# An antibody Fv against a PepSY domain-containing protein

An arginine projected from a helix of the target, a PepSY domain-containing protein from Oceanospirillales, into the light-chain loops of an antibody Fv.

Target sequence: MKALLLSALLTLSAFSGTAQAHGDHGMLDERGAMGLAARVVQKMTIRDYGFTAGQLDSSWQSISKDQVVLKESGPGFYVVEITKVGSEEKVYVKVLENGDISDVSKVYPF

Starting Fv: VH: QVQLVQSGAEVKKPGASVKVSCKASGYTFTSYAIHWVRQAPGQGLEWMGYIYPGDGITKYNEKFKGKATMTSDTSASTAYMELSSLRSDDTAVYYCARAGDDGLGFGYWGQGTTVTVSS VL: DIVMTQSPSTLSASVGDRVTITCKASQSVVGNLAWYQQKPGKAPKLLISDASTLQSGVPSRFSGSGSGTEFTLTISSLQPDDFATYFCQQYLWNPYTFGQGTKLEIK

Here is the predicted structure of the unmutated complex.
Amino acid sequence: MKALLLSALLTLSAFSGTAQAHGDHGMLDERGAMGLAARVVQKMTIRDYGFTAGQLDSSWQSISKDQVVLKESGPGFYVVEITKVGSEEKVYVKVLENGDISDVSKVYPF
Amino acid sequence: QVQLVQSGAEVKKPGASVKVSCKASGYTFTSYAIHWVRQAPGQGLEWMGYIYPGDGITKYNEKFKGKATMTSDTSASTAYMELSSLRSDDTAVYYCARAGDDGLGFGYWGQGTTVTVSS
Amino acid sequence: DIVMTQSPSTLSASVGDRVTITCKASQSVVGNLAWYQQKPGKAPKLLISDASTLQSGVPSRFSGSGSGTEFTLTISSLQPDDFATYFCQQYLWNPYTFGQGTKLEIK
């Protein structure tokens, strides 16, 4: 119950930070998607938001830009790949152009 | 209940090294990174890097690579930072810190360890 | 590295005043912005995380706002306990970086 409902509500407010990562025409651009992806992965070290990857350990808290790669740009969404410091472990964040996070998974494709 | 307690002040000569400890209590030590932050006299705060005791992974601010070495002892719930080849401009207060319970800001801080490097 | 620039560097104010400190990031940090209070000889104390989330035990006269590159810490009615140095800090991208500090002094 809480995890399911909390994921939907917290995705909108907790991750987007008032949806201020808009590009031109009010749509999220690549750089904005990468920032939102980093933020949601860091938040997932605090608690389980109901995404496929579950709660992440605190080694995911601190992210350098060189750990973040745009994996896919599709209609209405981006997939951002983040690699864990000191390993080959990866997570994938599907970011919608409106700033919502659709899912976070250790497996790609979704 | 979360506490970070640091070792006492150190006075060193240039060229020496120093190892500062940060003993953690009140939480599962291996579940959180320990960050190190320095503050030179009358100056601001600088993030130096972290260690994650769960797997020993470290990340350094490039400014402090080669100067600082971060380690931990999980059996003692203690993180360490060693500063090598000390110079007078290494004189500072060194803090350990941990993320807070509900966010990623540093909610818990050690009391600081003053390292003074003088000839 | 993301440069965090605070304004002003020093602020003189009286008890009861409303004070505002700003923090500018050289690149967007989305909402990954914290504010700290530090008194002489003490460790920093976290006041606000996520740009606007007030930490437990922090008086409600403190508030934070902003996103992206511009952030504001406001004290609505200054109290004697509030004279201190204030730092902003971004924690989106490594290396984490702090602003240079704002010293809030009694007028």
């Amino acid at each position: 119950m809480k995890a399911l409902l909390l994921s939907a509500l917290l995705t909108l407010s907790a991750f987007s930070g008032t949806a201020q990562a808009h590009g031109d025409h009010g749509m999220l651009d690549e750089r904005g998607a990468m920032g939102l992806a980093a933020r949601v992965v860091q938040k997932m070290t605090i608690r389980d938001y109901g995404f496929t990857a579950g709660q992440l350990d605190s080694s995911w808290q601190s992210i350098s830009k060189d750990q973040v790669v745009l994996k896919e740009s599709g209609p209405g969404f981006y997939v951002v790949e983040i690699t864990k410091v000191g390993s080959e472990e990866k997570v994938y964040v599907k970011v919608l152009e409106n700033g919502d996070i659709s899912d976070v998974s250790k497996v790609y494709p979704f | 209940q979360v506490q970070l307690v640091q070792s006492g002040a150190e006075v060193k000569k240039p060229g020496a090294s120093v190892k500062v400890s940060c003993k953690a209590s009140g939480y599962t030590f291996t579940s959180y990174a320990i960050h190190w932050v320095r503050q030179a006299p009358g100056q601001g705060l600088e993030w130096m890097g972290y260690i994650y005791p769960g797997d020993g992974i470290t990340k350094y601010n490039e400014k402090f690579k080669g100067k600082a070495t971060m380690t931990s002892d999980t059996s003692a719930s203690t993180a360490y930072m060693e500063l090598s080849s000390l110079r007078s401009d290494d004189t500072a207060v060194y803090y350990c810190a941990r993320a807070g319970d509900d966010g990623l800001g540093f909610g818990y801080w050690g009391q600081g360890t003053t390292v003074t490097v003088s000839s | 590295d993301i440069v965090m620039t605070q304004s002003p560097s020093t602020l003189s104010a009286s008890v009861g005043d409303r004070v505002t400190i700003t923090c500018k990031a050289s690149q967007s940090v989305v909402g990954n912005l914290a504010w700290y209070q530090q008194k002489p000889g003490k460790a920093p104390k976290l006041l606000i995380s996520d740009a606007s989330t007030l930490q437990s035990g922090v008086p409600s006269r403190f508030s934070g706002s902003g996103s992206g590159t511009e952030f504001t810490l406001t004290i609505s009615s200054l109290q004697p306990d509030d004279f201190a140095t204030y730092f902003c800090q971004q924690y989106l991208w490594n290396p984490y970086t702090f602003g240079q500090g704002t010293k809030l002094e009694i007028k």

That arginine, Arg39, paired with light Asp50, while the heavy chain lay against the region around target Ser58. All structures and outcomes here were computed, not measured. Numbering is sequential along each chain, and binder residues are marked heavy or light; all others belong to the target. Each step was compared with the parent sequence, the best design up to that point.

## Heavy Y32H + L104G

According to the prediction, the heavy Y32H + L104G variant bound better than the parent sequence, and it was carried forward. Heavy His32, like the tyrosine before it, only grazed Ser58. Glycine in CDR-H3 gave up the leucine's packing against Gln42, Ile46 and Gln61. Elsewhere, heavy Lys59 gained a salt bridge to Asp66 and heavy Asp102 lost its bridge to Arg47. These exchanges did not clearly explain the gain.

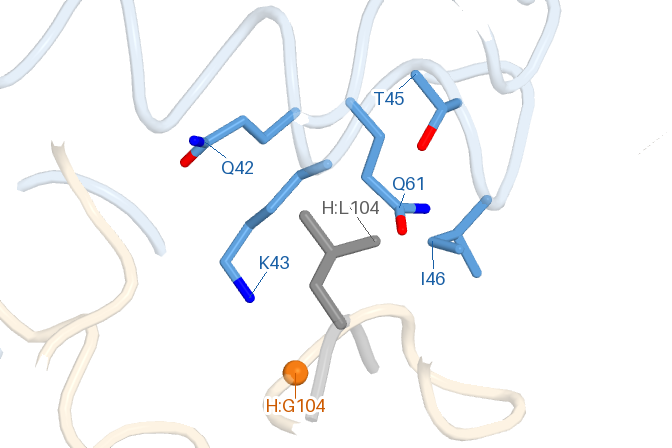
Heavy L104G beside target Gln42, Ile46 and Gln61, with the old side chain gray, the new one orange and target residues blue. These views use one predicted model apiece and draw its polar contacts as dashes; some don't hold up in repeat predictions, and the text doesn't count them.

## Heavy Y52R + light W93F

Relative to the parent sequence, heavy Y52R + light W93F weakened the predicted interaction. Light Trp93 in CDR-L3 had reached from the helix bearing Met34, Gly35 and Ala38 across to Ile63, Ser64, Lys65 and Val68. The smaller phenylalanine kept only Ala38, Ile63 and Lys65. In CDR-H2, arginine lost packing against Ser58 but hydrogen-bonded to the Val85 backbone. Reduced packing at either site may have been responsible.

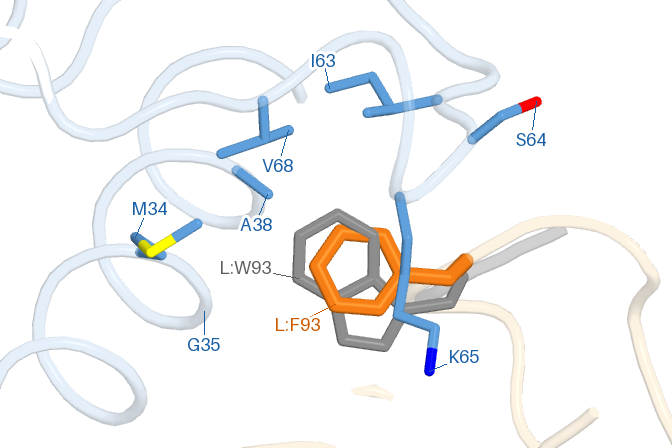
Light W93F with target Met34, Ala38, Ile63, Lys65 and Val68.

## Heavy Y52K + D102F

Heavy Y52K + D102F: a far worse predicted binder. Heavy Tyr52 had rested against Ser58 and Ser59, while heavy Asp102 in CDR-H3 had just brushed Ile46. The variant could not be placed reliably on the target, so its contacts offered no explanation.

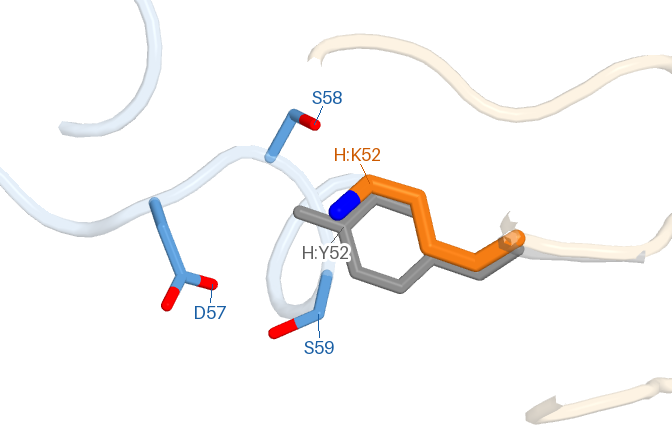
Heavy Y52K, laid onto the parent's pose, near target Asp57, Ser58 and Ser59.

## Light D50E + Y91W + L92G

The light D50E + Y91W + L92G variant was predicted to bind far worse than the parent sequence. Light Asp50 in CDR-L2 had formed salt bridges with Arg39 and Lys43. Light Tyr91 and Leu92 had made backbone hydrogen bonds to Gln42, and the leucine also lay against Arg39. No dependable complex emerged, but a longer acid, a larger ring or a more flexible backbone could each have upset this arrangement.

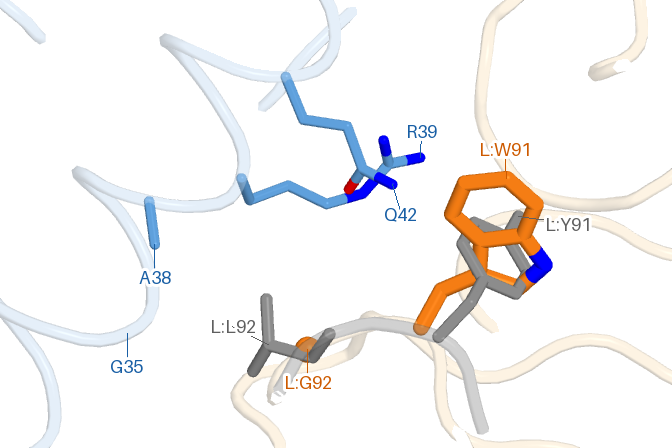
Light Y91W + L92G with target Gly35, Ala38, Arg39 and Gln42.

## Heavy Y50T + light S28T + light Y96F

Heavy Y50T + light S28T + light Y96F made the modelled interaction neither stronger nor weaker, and the parent sequence was kept. Ser62 lost its packing with heavy Tyr50 and its hydrogen bond from light Tyr96; light position 28 made no lasting contact in either form. The Fv shifted and heavy Tyr52 came against Ser62, perhaps compensating.

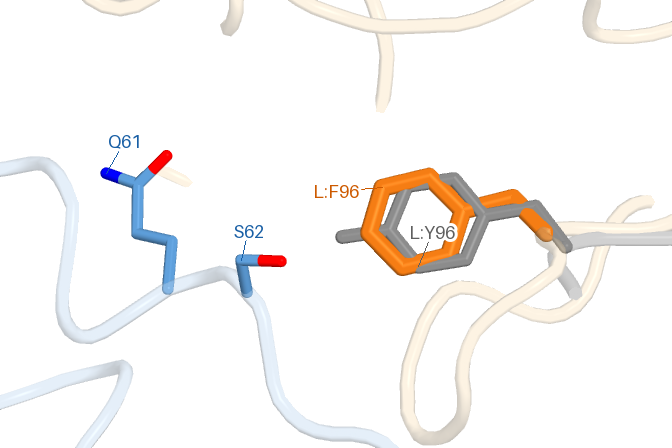
Light Y96F beside target Gln61 and Ser62.

## Heavy D102L + light Y91E

Heavy D102L + light Y91E: a far worse binder by prediction, with no well-defined placement. Heavy Asp102 had scarcely touched Ile46, and light Tyr91 had made a backbone hydrogen bond to Gln42. The tyrosine ring may have supported its loop in a way glutamate could not, although the mutations were not separated.

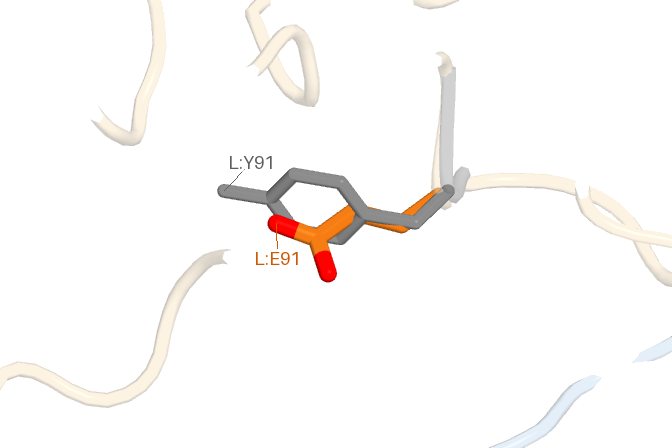
Light Y91E, with no target residue near enough to be drawn.

## Heavy D102R + light Y91F + light N94S

According to the prediction, the heavy D102R + light Y91F + light N94S variant bound far worse than the parent sequence. The new arginine brought positive charge close to Arg47. Light Phe91 preserved the backbone bond to Gln42, though light Leu92 lost its own. Light Ser94 kept the backbone pairing with Ile63 but lacked the asparagine's packing there and its hydrogen bond to Ser62. Both repulsion and lost contact plausibly contributed.

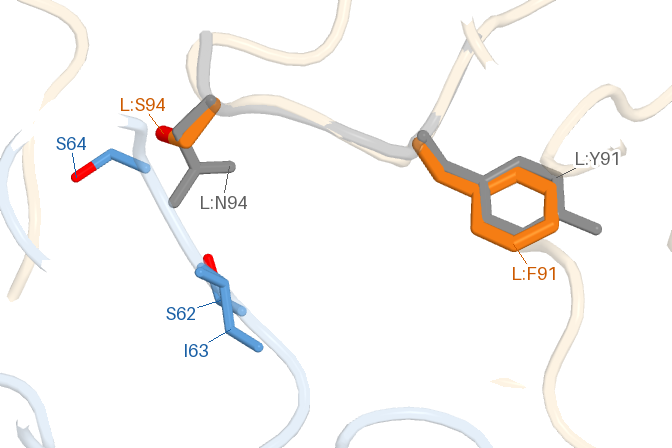
Light Y91F + N94S with target Ser62, Ile63 and Ser64.

## Light Q27A + D50Q + Y96L

Relative to the parent sequence, light Q27A + D50Q + Y96L made the computed interaction weaker. Alanine removed a hydrogen bond to Lys65, and leucine another to Ser62. Neutral light Gln50 hydrogen-bonded to Arg39 but could not form the aspartate's salt bridges, probably making it a poorer match for Arg39 and Lys43.

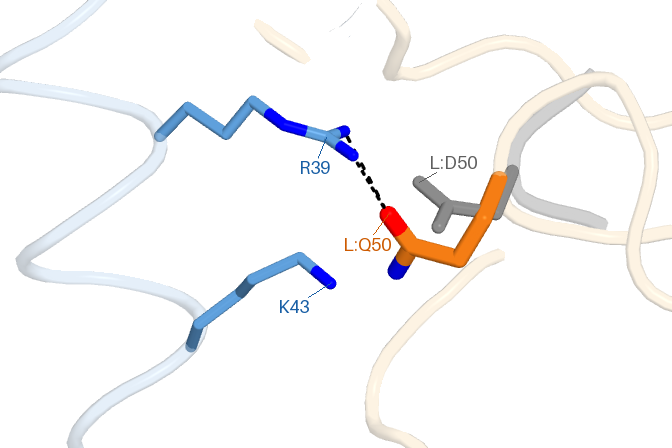
Light D50Q facing target Arg39 and Lys43.

## Heavy Y52H + light N94L

Heavy Y52H + light N94L: a better predicted binder, which became the parent sequence. Heavy His52 hydrogen-bonded to Ser58 while staying against Ser59. Light Leu94 exchanged the hydrogen bond to Ser62 for packing along Ser62, Ile63 and Ser64, and retained the backbone pairing with Ile63. Either the new polar bond or the nonpolar cover over this loop could have helped.

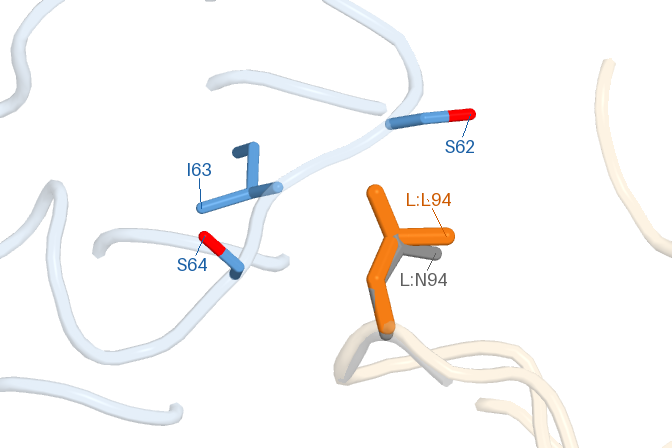
Light N94L alongside target Ser62, Ile63 and Ser64.

## Heavy I57E + light L94K

The heavy I57E + light L94K variant was predicted to bind far worse than its new parent, and its position on the target was uncertain. Heavy Ile57 had rested against Val85 and Gly86, and light Leu94 against the Ile63 loop. Both mutations put charge at packing sites, where shedding water would probably be costly.

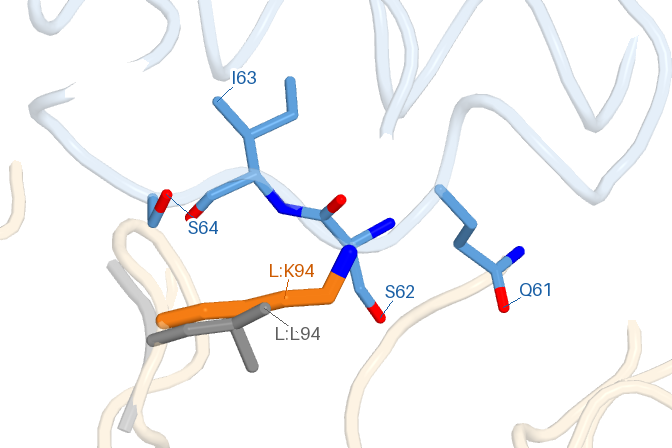
Light L94K, laid onto the parent's pose, near target Gln61 through Ser64.

## Light W93Y + L94W

Compared with the parent sequence, light W93Y + L94W greatly weakened the predicted interaction. Tyrosine no longer reached Met34, Gly35 or Val68. Light Trp94 kept the leucine's contacts, but light Tyr96 lost its hydrogen bond to Ser62. Added bulk at one position apparently could not replace the broad ring next door.

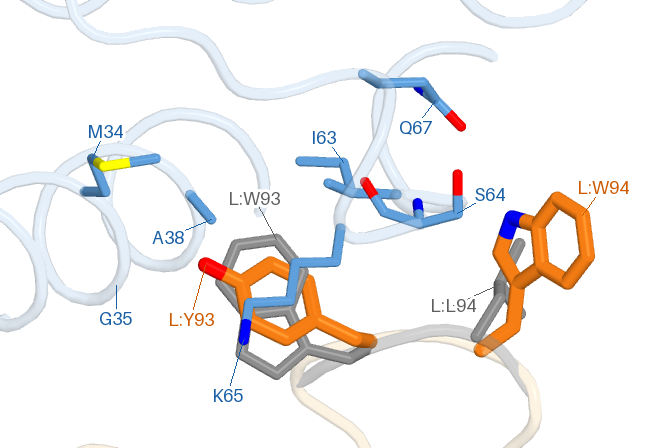
Light W93Y + L94W with target Met34, Ala38, Ile63 and Lys65.

## Light L94H + Y96Q

Light L94H + Y96Q: a far worse binder in the model. Histidine preserved the leucine's contacts and added a hydrogen bond to Ser62, whereas glutamine lost the tyrosine's bond to that serine and made no persistent contact. This modest exchange did not account for so large a decline.

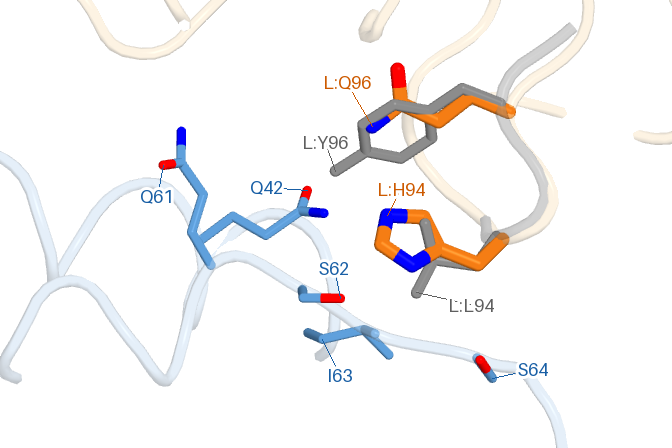
Light L94H + Y96Q near target Gln42 and Gln61 through Ser64.

## Heavy A33L + H52D + G104L

According to the prediction, the heavy A33L + H52D + G104L variant bound better than the parent sequence and replaced it. Heavy Leu33 in CDR-H1 reached Ser58, which the parent's alanine had not steadily touched, while heavy Asp52 only skimmed Ser58 and Ser59. Heavy Leu104 restored packing against Gln42, Ile46 and Gln61. Added packing may have helped, but both removing and restoring this leucine accompanied gains, leaving its own contribution unresolved.

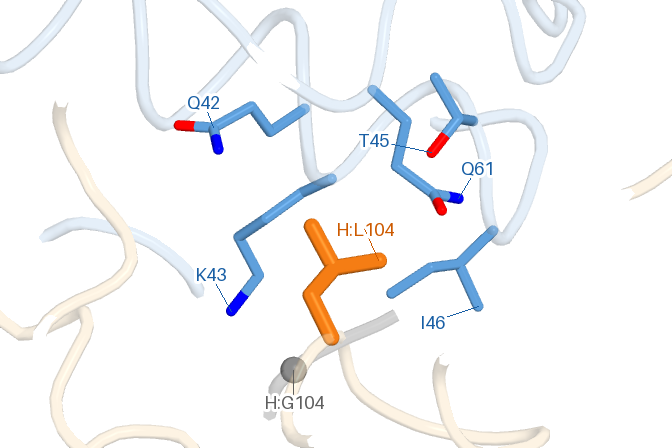
Heavy G104L beside target Gln42, Ile46 and Gln61.

## Light N32D + W93Y + L94N

Relative to the parent sequence, light N32D + W93Y + L94N made the expected interaction far weaker. Light Asn32 in CDR-L1 had hydrogen-bonded to Arg39 and Gln42, while light Trp93 and Leu94 had covered the surface around Ile63. Without a trustworthy structure for the variant, lost packing remained only a possible cause.

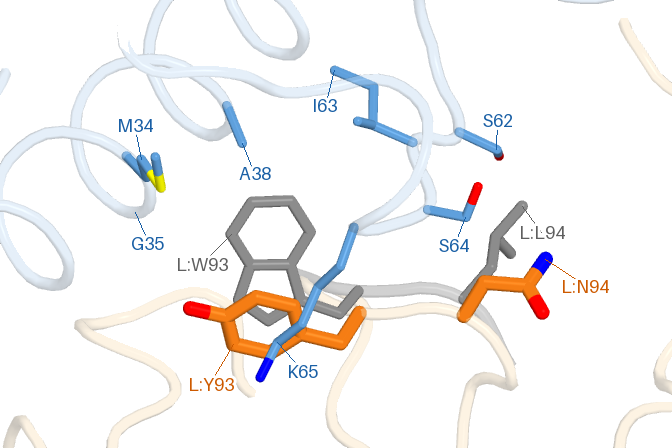
Light W93Y + L94N, laid onto the parent's pose, with target Met34, Ala38 and Ser62 through Lys65.

## Heavy D102L + heavy G103K + light S28R

Heavy D102L + heavy G103K + light S28R: essentially no change in predicted binding, so the parent sequence stayed. Heavy Leu102 gave up the salt bridge to Arg47, which had re-formed in the parent, and heavy Lys103 grazed Ile46 as glycine had. Light Arg28 traded packing against Gln20 for a salt bridge to Asp29, but also approached the like charge of Arg31. Gains and losses may have cancelled.

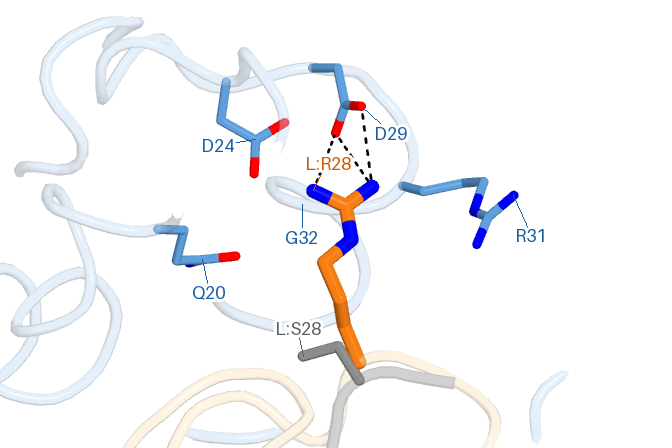
Light S28R near target Gln20, Asp29 and Arg31.

## Heavy Y32H + heavy A33L + heavy Y52D + light N94L

The best design overall came from the thirteenth step. It differed from the start by these mutations and was predicted to bind far better, with a confidently modelled interface.

Final Fv: VH: QVQLVQSGAEVKKPGASVKVSCKASGYTFTSHLIHWVRQAPGQGLEWMGYIDPGDGITKYNEKFKGKATMTSDTSASTAYMELSSLRSDDTAVYYCARAGDDGLGFGYWGQGTTVTVSS VL: DIVMTQSPSTLSASVGDRVTITCKASQSVVGNLAWYQQKPGKAPKLLISDASTLQSGVPSRFSGSGSGTEFTLTISSLQPDDFATYFCQQYLWLPYTFGQGTKLEIK

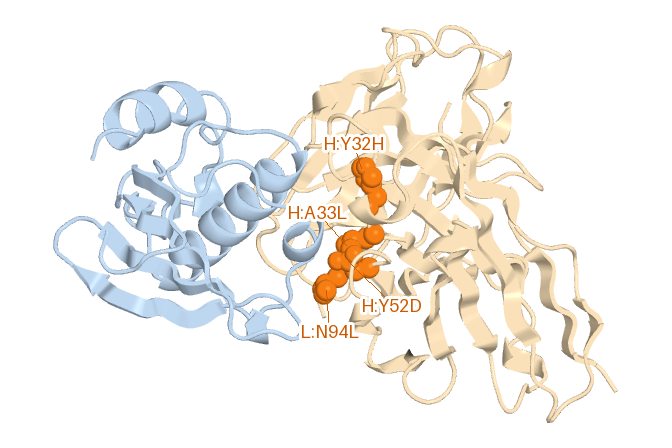
The whole final complex, with the target pale blue, the binder pale orange and side chains that differ from the start as orange spheres.

## What the target wanted

No mutation was tried alone, so the preferences at individual positions were inferences. The predictions favored a CDR-L3 with broad, aromatic light Trp93 spanning Met34, Ala38 and Ile63, and medium-sized, nonpolar light Leu94 along Ser62 to Ser64. Around Arg39, Gln42 and Lys43, they favored acidic light Asp50, polar light Asn32 and retention of light Tyr91 and Leu92. The best heavy chain supplied nonpolar packing through heavy Leu33, Ile57 and Leu104, whereas the salt bridge from heavy Asp102 appeared dispensable.

The predictions disfavored variants that shrank light Trp93, replaced light Tyr91 or Asp50, or put charge at light position 94 or heavy position 57. Variants with a strongly basic side chain at heavy position 52 or 102 also fared poorly.